Sequence variants of a minibinder against a Bacillus group-specific protein

The target was a group-specific protein from Bacillus, or possibly one domain of it.

Target sequence: MTNKVKIVTHSGGVLEVKLEDGKLIDFIQWIEQESSSVFPISVNDKKTIYLTSVSVELFSVDKEEK

Starting minibinder, 93 residues: NPSRRSLFFFGFRLRNGRLVRLSMFTIDLSRIKVPSEEFRAEDSDAYIRLEPVDGDLVVDYKGPSSLSKAAREVADEFAESMRERFRELRREQ

The two are predicted to dock like this:
């Protein structure tokens, strides 16, 4: 199941991605842990963006369930 | 599809030189009842208030005073998505 996620960084960037449930759970846990590691997000088949947890200002998730 | 519903996580991170825990709200649109539902953050003045009115959803929210323009725009888009999904749920009943 795929989730539409919008991530806003403190620099004013907005990233729109689709994350499967498993990756979404990992992202939420990574944010809550305030991890110092980077989190990889695939934007498309050619580009991966690496986030630091402190760079995230806000995110929203639009989930769809059967 | 009556089994479909939206869940949302909404987080704030303050930009005052201190890292503050994100406030997360999980919202189940199928459970919103009259008069309203309200979700408040523990560590800020942030809130989301949801009130069903005649098949529509009134969404009133406040983020922290330091919320960036981009973050406010995303929050506004989320509010519109909630309104649209609420209308979809009502039509499917």
């Amino acid at each position: 199941m795929t989730n539409k996620v919008k991530i806003v960084t403190h620099s004013g960037g907005v990233l729109e991605v689709k994350l499967e449930d498993g990756k979404l759970i990992d992202f939420i846990q990574w944010i809550e842990q305030e991890s110092s590691s980077v989190f990889p997000i695939s934007v498309n088949d050619k580009k991966t963006i690496y986030l630091t947890s402190v760079s995230v200002e806000l995110f929203s998730v639009d989930k769809e369930e059967k | 599809n009556p089994s479909r519903r939206s869940l949302f996580f909404f987080g704030f991170r303050l930009r005052n030189g201190r890292l503050v825990r994100l406030s997360m709200f999980t919202i189940d649109l199928s459970r919103i009842k009259v008069p309203s539902e309200e979700f408040r953050a523990e560590d800020s003045d942030a809130y989301i208030r949801l009130e069903p009115v005649d098949g529509d959803l009134v969404v009133d929210y406040k983020g922290p005073s330091s919320l960036s323009k981009a973050a406010r725009e995303v929050a506004d888009e989320f509010a519109e998505s909630m309104r649209e999904r609420f209308r979809e749920l009502r039509r499917e009943q």

The site comprised the target strand from Glu57 to Asp62, further strand residues including Lys6, Val8 and Val14, and helical residues including Ile28, Ile31 and Ser53. All structures and binding effects described here were computed, and none was measured. Each variant was ranked against the current lead, the best design up to that point.

Trial 1. F10L replaced Phe10 in the binder's first strand, which only grazed target Leu58 and Phe59. The variant outperformed the starting design in silico and became the current lead. Leu10 packed against target Leu58 and Ser60, and binder Leu7 and Phe9 gained backbone hydrogen bonds to target Lys63 and Val61, although binder Arg5 lost its salt bridge to target Glu65. The smaller hydrophobic side chain probably let the two strands pair more closely.

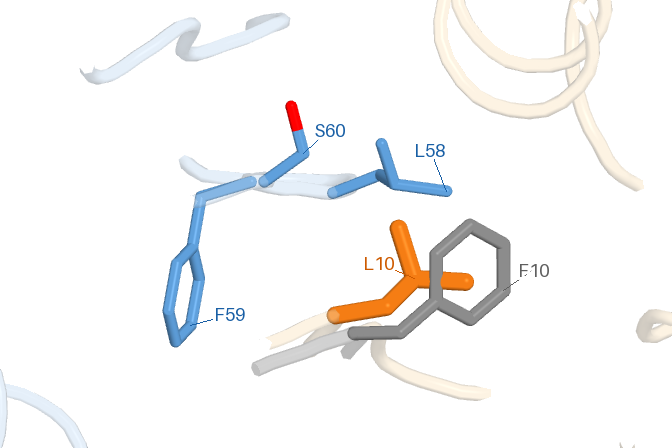
F10L beside target Leu58, Phe59 and Ser60, with the old side chain in gray, the new in orange and target residues in blue. Here and below, any dashes link polar atoms that lie close in one sampled model; the text goes by what most predictions agree on, which may be fewer bonds.

Trial 2. F9H+G63L altered binder Phe9, which touched target Val61 and Lys63, and loop residue Gly63, which had no stable target contact. The pair was predicted to be beneficial and was carried forward. His9 kept the packing and backbone bond with Val61 but not the Lys63 contact, while Leu63 just reached target Leu58. Several contacts elsewhere disappeared, so the interface did not clearly explain the gain, and neither edit could be credited alone.

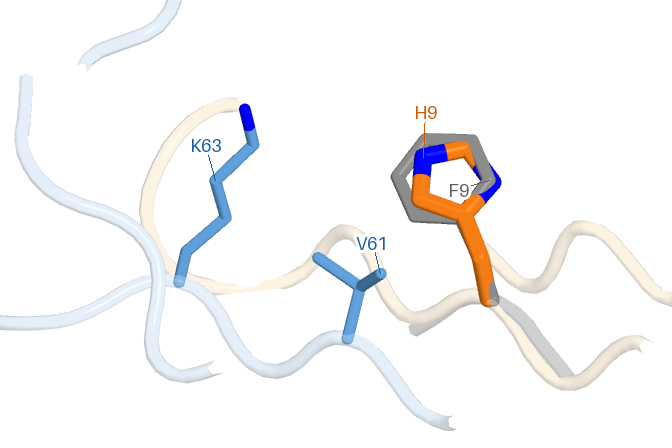
F9H with target Val61 and Lys63.

Trial 3. A70R lengthened Ala70 in the binder's second helix, where it brushed target Val8 and Val14. The edit was predicted to be neutral and was not kept. Arg70 lay against Val14 and hydrogen-bonded to the backbone of target Gly12. Binder Glu77 also came near target Glu16, and their repulsion may have offset these additions.

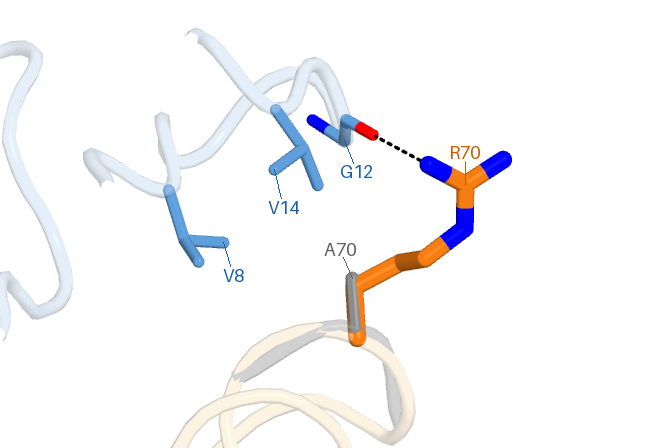
A70R with target Val8, Gly12 and Val14.

Trial 4. H9A removed the ring of binder His9, a residue that contacted target Val61 and paired with its backbone. Predicted binding was about the same, and the current lead stood. Ala9 preserved both interactions, and binder Leu7 regained its backbone bond to target Lys63. The ring appeared dispensable.

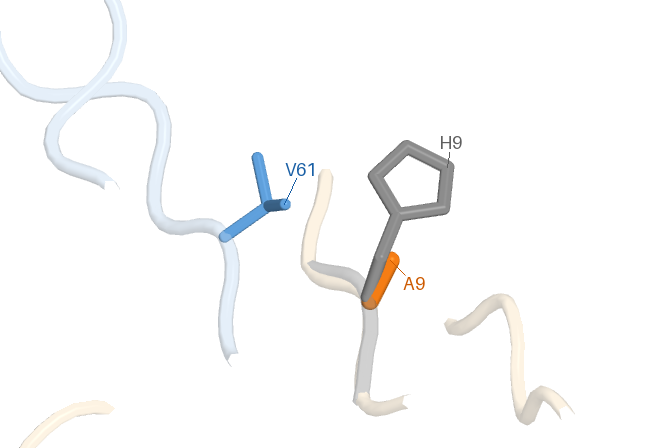
H9A with target Val61.

Trial 5. L63R+A71D placed charges at binder Leu63, in marginal contact with target Leu58, and at Ala71, which rested on target Glu57 and Leu58 from the second helix. The variant was a far poorer predicted binder and was dropped. No reliable complex could be modelled. A carboxylate beside acidic Glu57 and nonpolar Leu58 was a plausible cause, but Arg63 could also have contributed.

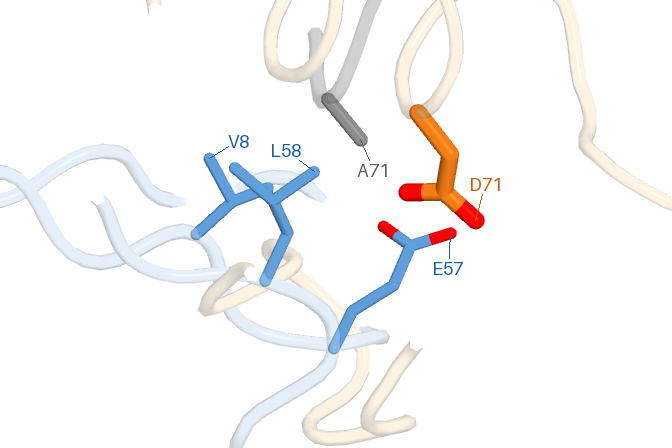
A71D, overlaid on the current lead's pose, with target Val8, Glu57 and Leu58.

Trial 6. R85K exchanged Arg85 in the binder's second helix, which formed a salt bridge with target Asp62 and a hydrogen bond to the backbone of target Lys63. The variant roughly matched the current lead in silico, and Arg85 stayed. Lys85 made neither interaction and only skimmed target Glu65, suggesting that these polar contacts contributed little.

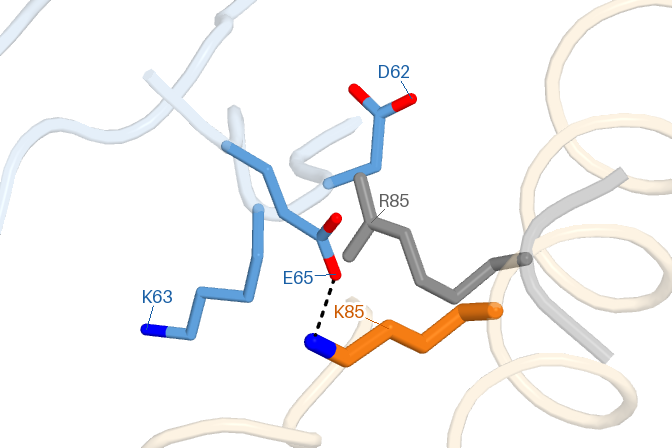
R85K with target Asp62, Lys63 and Glu65.

Trial 7. A71L enlarged binder Ala71 where it met target Glu57 and Leu58. The edit was predicted to weaken binding greatly and was rejected. Leu71 retained both neighbours and reached target Val8. Elsewhere, binder Arg13 lost a hydrogen bond to target Ser53, and binder Arg15 gained one to target His10. The added bulk probably disturbed the close seating of the helix.

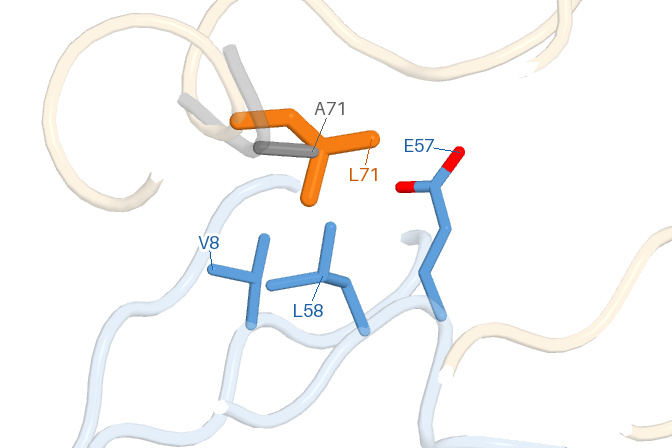
A71L with target Val8, Glu57 and Leu58.

Trial 8. G11L added a side chain to Gly11 in the binder's first strand, whose backbone paired with target Phe59. This variant underperformed by a wide margin in silico and was discarded. Leu11 kept that bond and touched target Ile31 and Phe59, but binder Leu22 and Met24 lost contact with Phe59, and binder Arg13 lost its bond to target Ser53. Glycine seemed to leave the room that these residues needed.

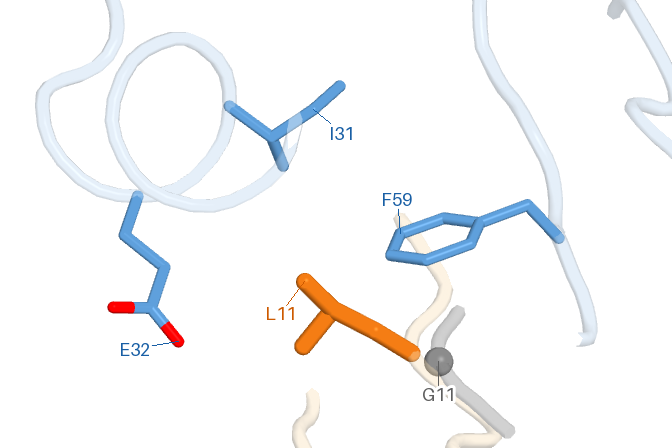
G11L with target Ile31, Glu32 and Phe59.

Trial 9. L67F put an aromatic ring at binder Leu67, a loop residue lying against target Glu57. The result was a better predicted binder and became the current lead. Phe67 still contacted Glu57, and binder Leu63 now packed against target Leu58, while binder Leu22 left target Phe59. The ring may have helped indirectly by settling its loop against the target strand.

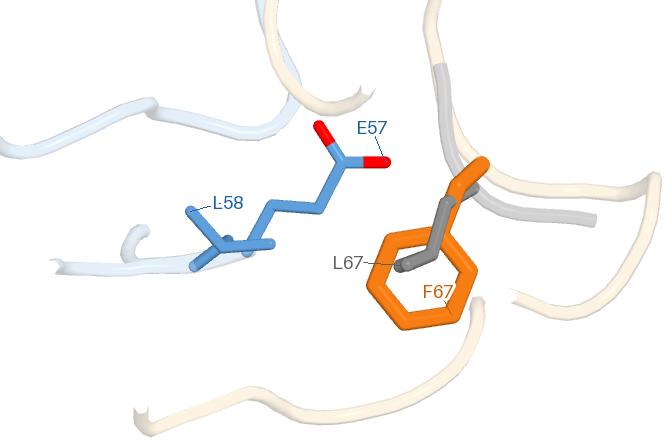
L67F with target Glu57 and Leu58.

Trial 10. R4D reversed the charge of Arg4 in the binder's first helix, the salt-bridge partner of target Asp21. The computed effect on binding was negligible, and the edit was not adopted. Asp4 touched target Met1 instead, so the bridge was probably of minor importance.

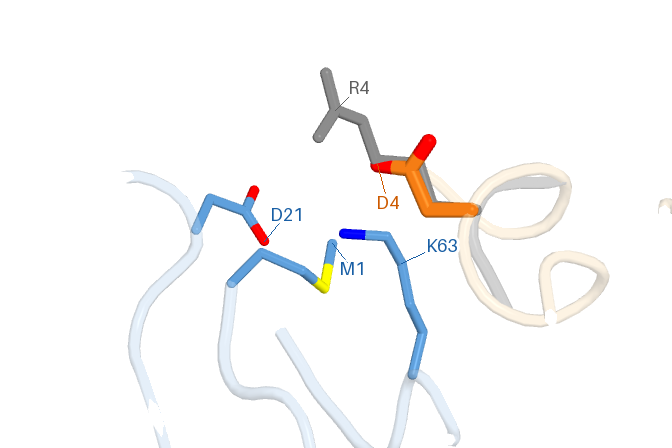
R4D with target Met1, Asp21 and Lys63.

Trial 11. L10M+R85Y changed binder Leu10, seated on target Leu58 and Ser60, and binder Arg85, bonded to target Asp62 and Lys63. Together the edits were predicted to be deleterious, and neither was kept. Met10 retained only Leu58, and Tyr85 leaned on Lys63 without either polar bond. Because losing those bonds had been tolerated in trial 6, poorer packing at position 10 was a reasonable suspect, though it was not tested alone.

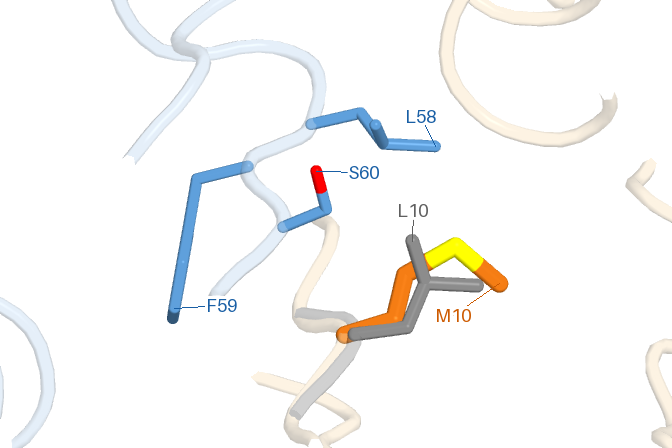
L10M with target Leu58, Phe59 and Ser60.

Trial 12. L10E+F78Y substituted binder Leu10, again on target Leu58 and Ser60, and second-helix Phe78, which also touched Ser60. The variant severely underperformed in silico and was set aside. Its placement on the target was too uncertain to assign contacts. Burying a charge at position 10 would probably be costly, but that effect could not be separated from the added hydroxyl at position 78.

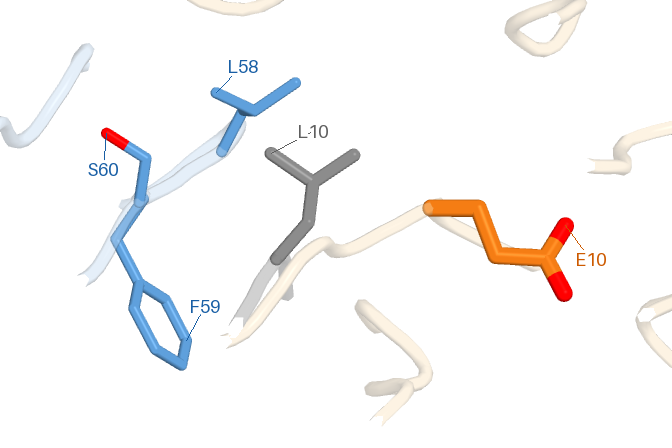
L10E, overlaid on the current lead's pose, with target Leu58, Phe59 and Ser60.

Trial 13. H9Y introduced a larger ring at binder His9, opposite target Val61. The edit was predicted to be neutral, so His9 remained. Tyr9 maintained the packing and backbone bond, and binder Arg13 gained a salt bridge to target Glu34. The similar results for histidine, alanine and tyrosine suggested that this position acted mainly through its backbone.

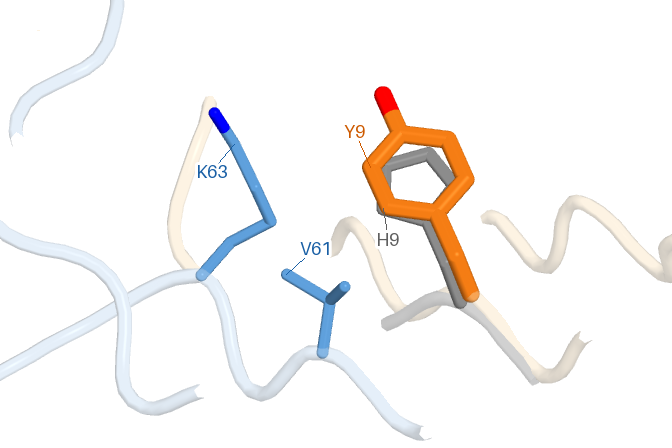
H9Y with target Val61 and Lys63.

Trial 14. R13K replaced Arg13 in the binder's first strand, which hydrogen-bonded to target Ser53 and to the backbones of target Ile31 and Glu57. The variant was a comparable predicted binder and did not displace the current lead. Lys13 kept the Ser53 and Glu57 bonds, added one to the Ser53 backbone, and packed against Ile31. Either long, basic side chain apparently suited this site.

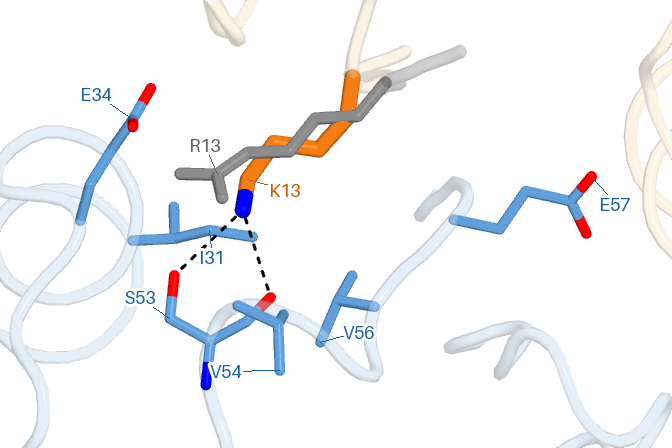
R13K with target Ile31, Glu34, Ser53, Val54, Val56 and Glu57.

Trial 15. S66R placed a positive charge at binder Ser66, a loop residue in light contact with target Glu57. Predicted binding hardly changed, and Ser66 was retained. Arg66 likewise only grazed Glu57 and formed no salt bridge, which probably explained why the complementary charge added nothing.

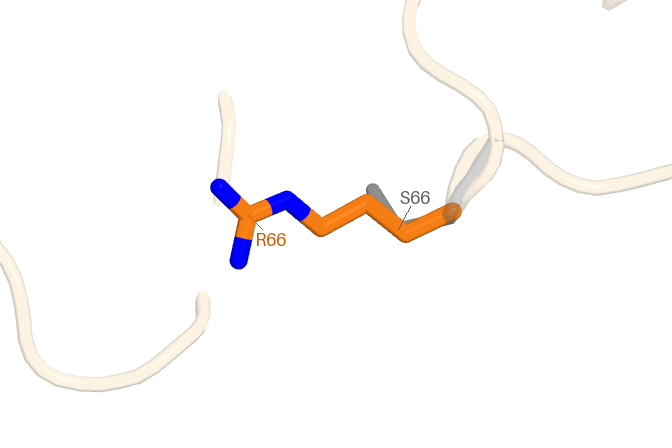
S66R, with no target residue near enough to be drawn.

Trial 16. S68V removed the hydroxyl of binder Ser68, a loop residue that hydrogen-bonded to target Glu57 through both side chain and backbone. The edit was predicted to be strongly deleterious and was rejected. No dependable bound arrangement emerged. Valine could not supply the side-chain bond, and its branching may also have crowded the carboxylate or distorted the loop.

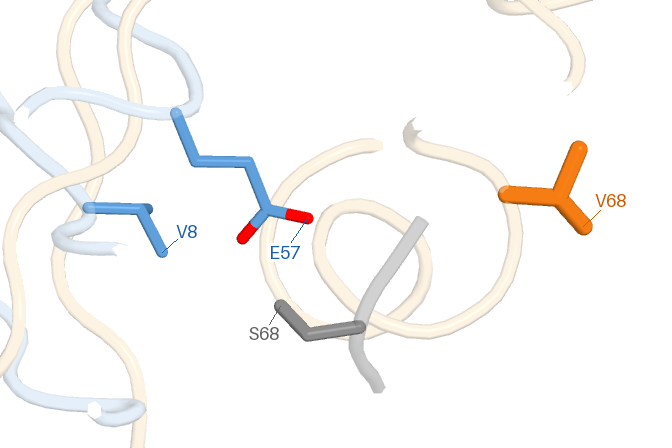
S68V, overlaid on the current lead's pose, with target Val8 and Glu57.

Trial 17. R18K shortened binder Arg18, a loop residue resting on target Val54. The variant performed about as well as the current lead in silico and was not carried forward. Lys18 had no persistent target contact, and binder Arg4 approached the like-charged target Lys63. The Val54 contact therefore seemed expendable.

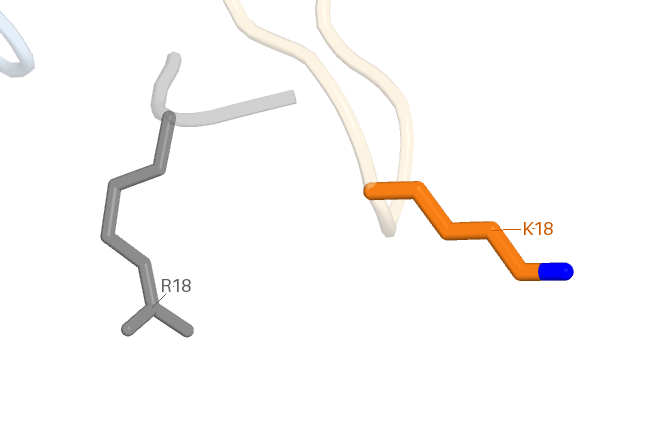
R18K, with the earlier binder overlaid on the new pose and no target residue near enough to be drawn.

The best design of the series carried F9H+F10L+G63L+L67F. It was a far better predicted binder than the starting design, and its interface was modelled with confidence.

Final sequence: NPSRRSLFHLGFRLRNGRLVRLSMFTIDLSRIKVPSEEFRAEDSDAYIRLEPVDGDLVVDYKLPSSFSKAAREVADEFAESMRERFRELRREQ

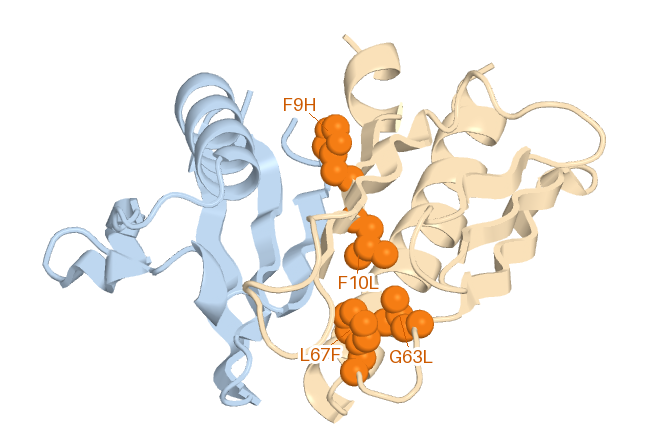
The final complex, with the target in pale blue, the binder in pale orange and side chains that differ from the start as orange spheres.

Overall, the predictions favored a binder strand whose positions 9, 11 and 13 paired through the backbone with target Val61, Phe59 and Glu57. Along that strand they favored leucine at position 10, against target Leu58 and Ser60, and glycine at 11, apparently leaving room for binder Met24 on target Phe59. Arginine or lysine served at 13. Elsewhere in the binder, they favored serine at 68 to hydrogen-bond with target Glu57, phenylalanine at 67 beside it, and a small alanine at 71 against target Leu58. Binder Leu63 and Phe78 added nonpolar contacts but were never varied alone. Binder positions 4, 9, 18, 66, 70 and 85 tolerated the single edits tried, without predicted gain. The predictions argued against bulk at 11 or 71 and against replacing the hydroxyl-bearing residue at 68 with a nonpolar one. Less certainly, because the evidence came from paired edits, they also disfavored new charges around target Leu58.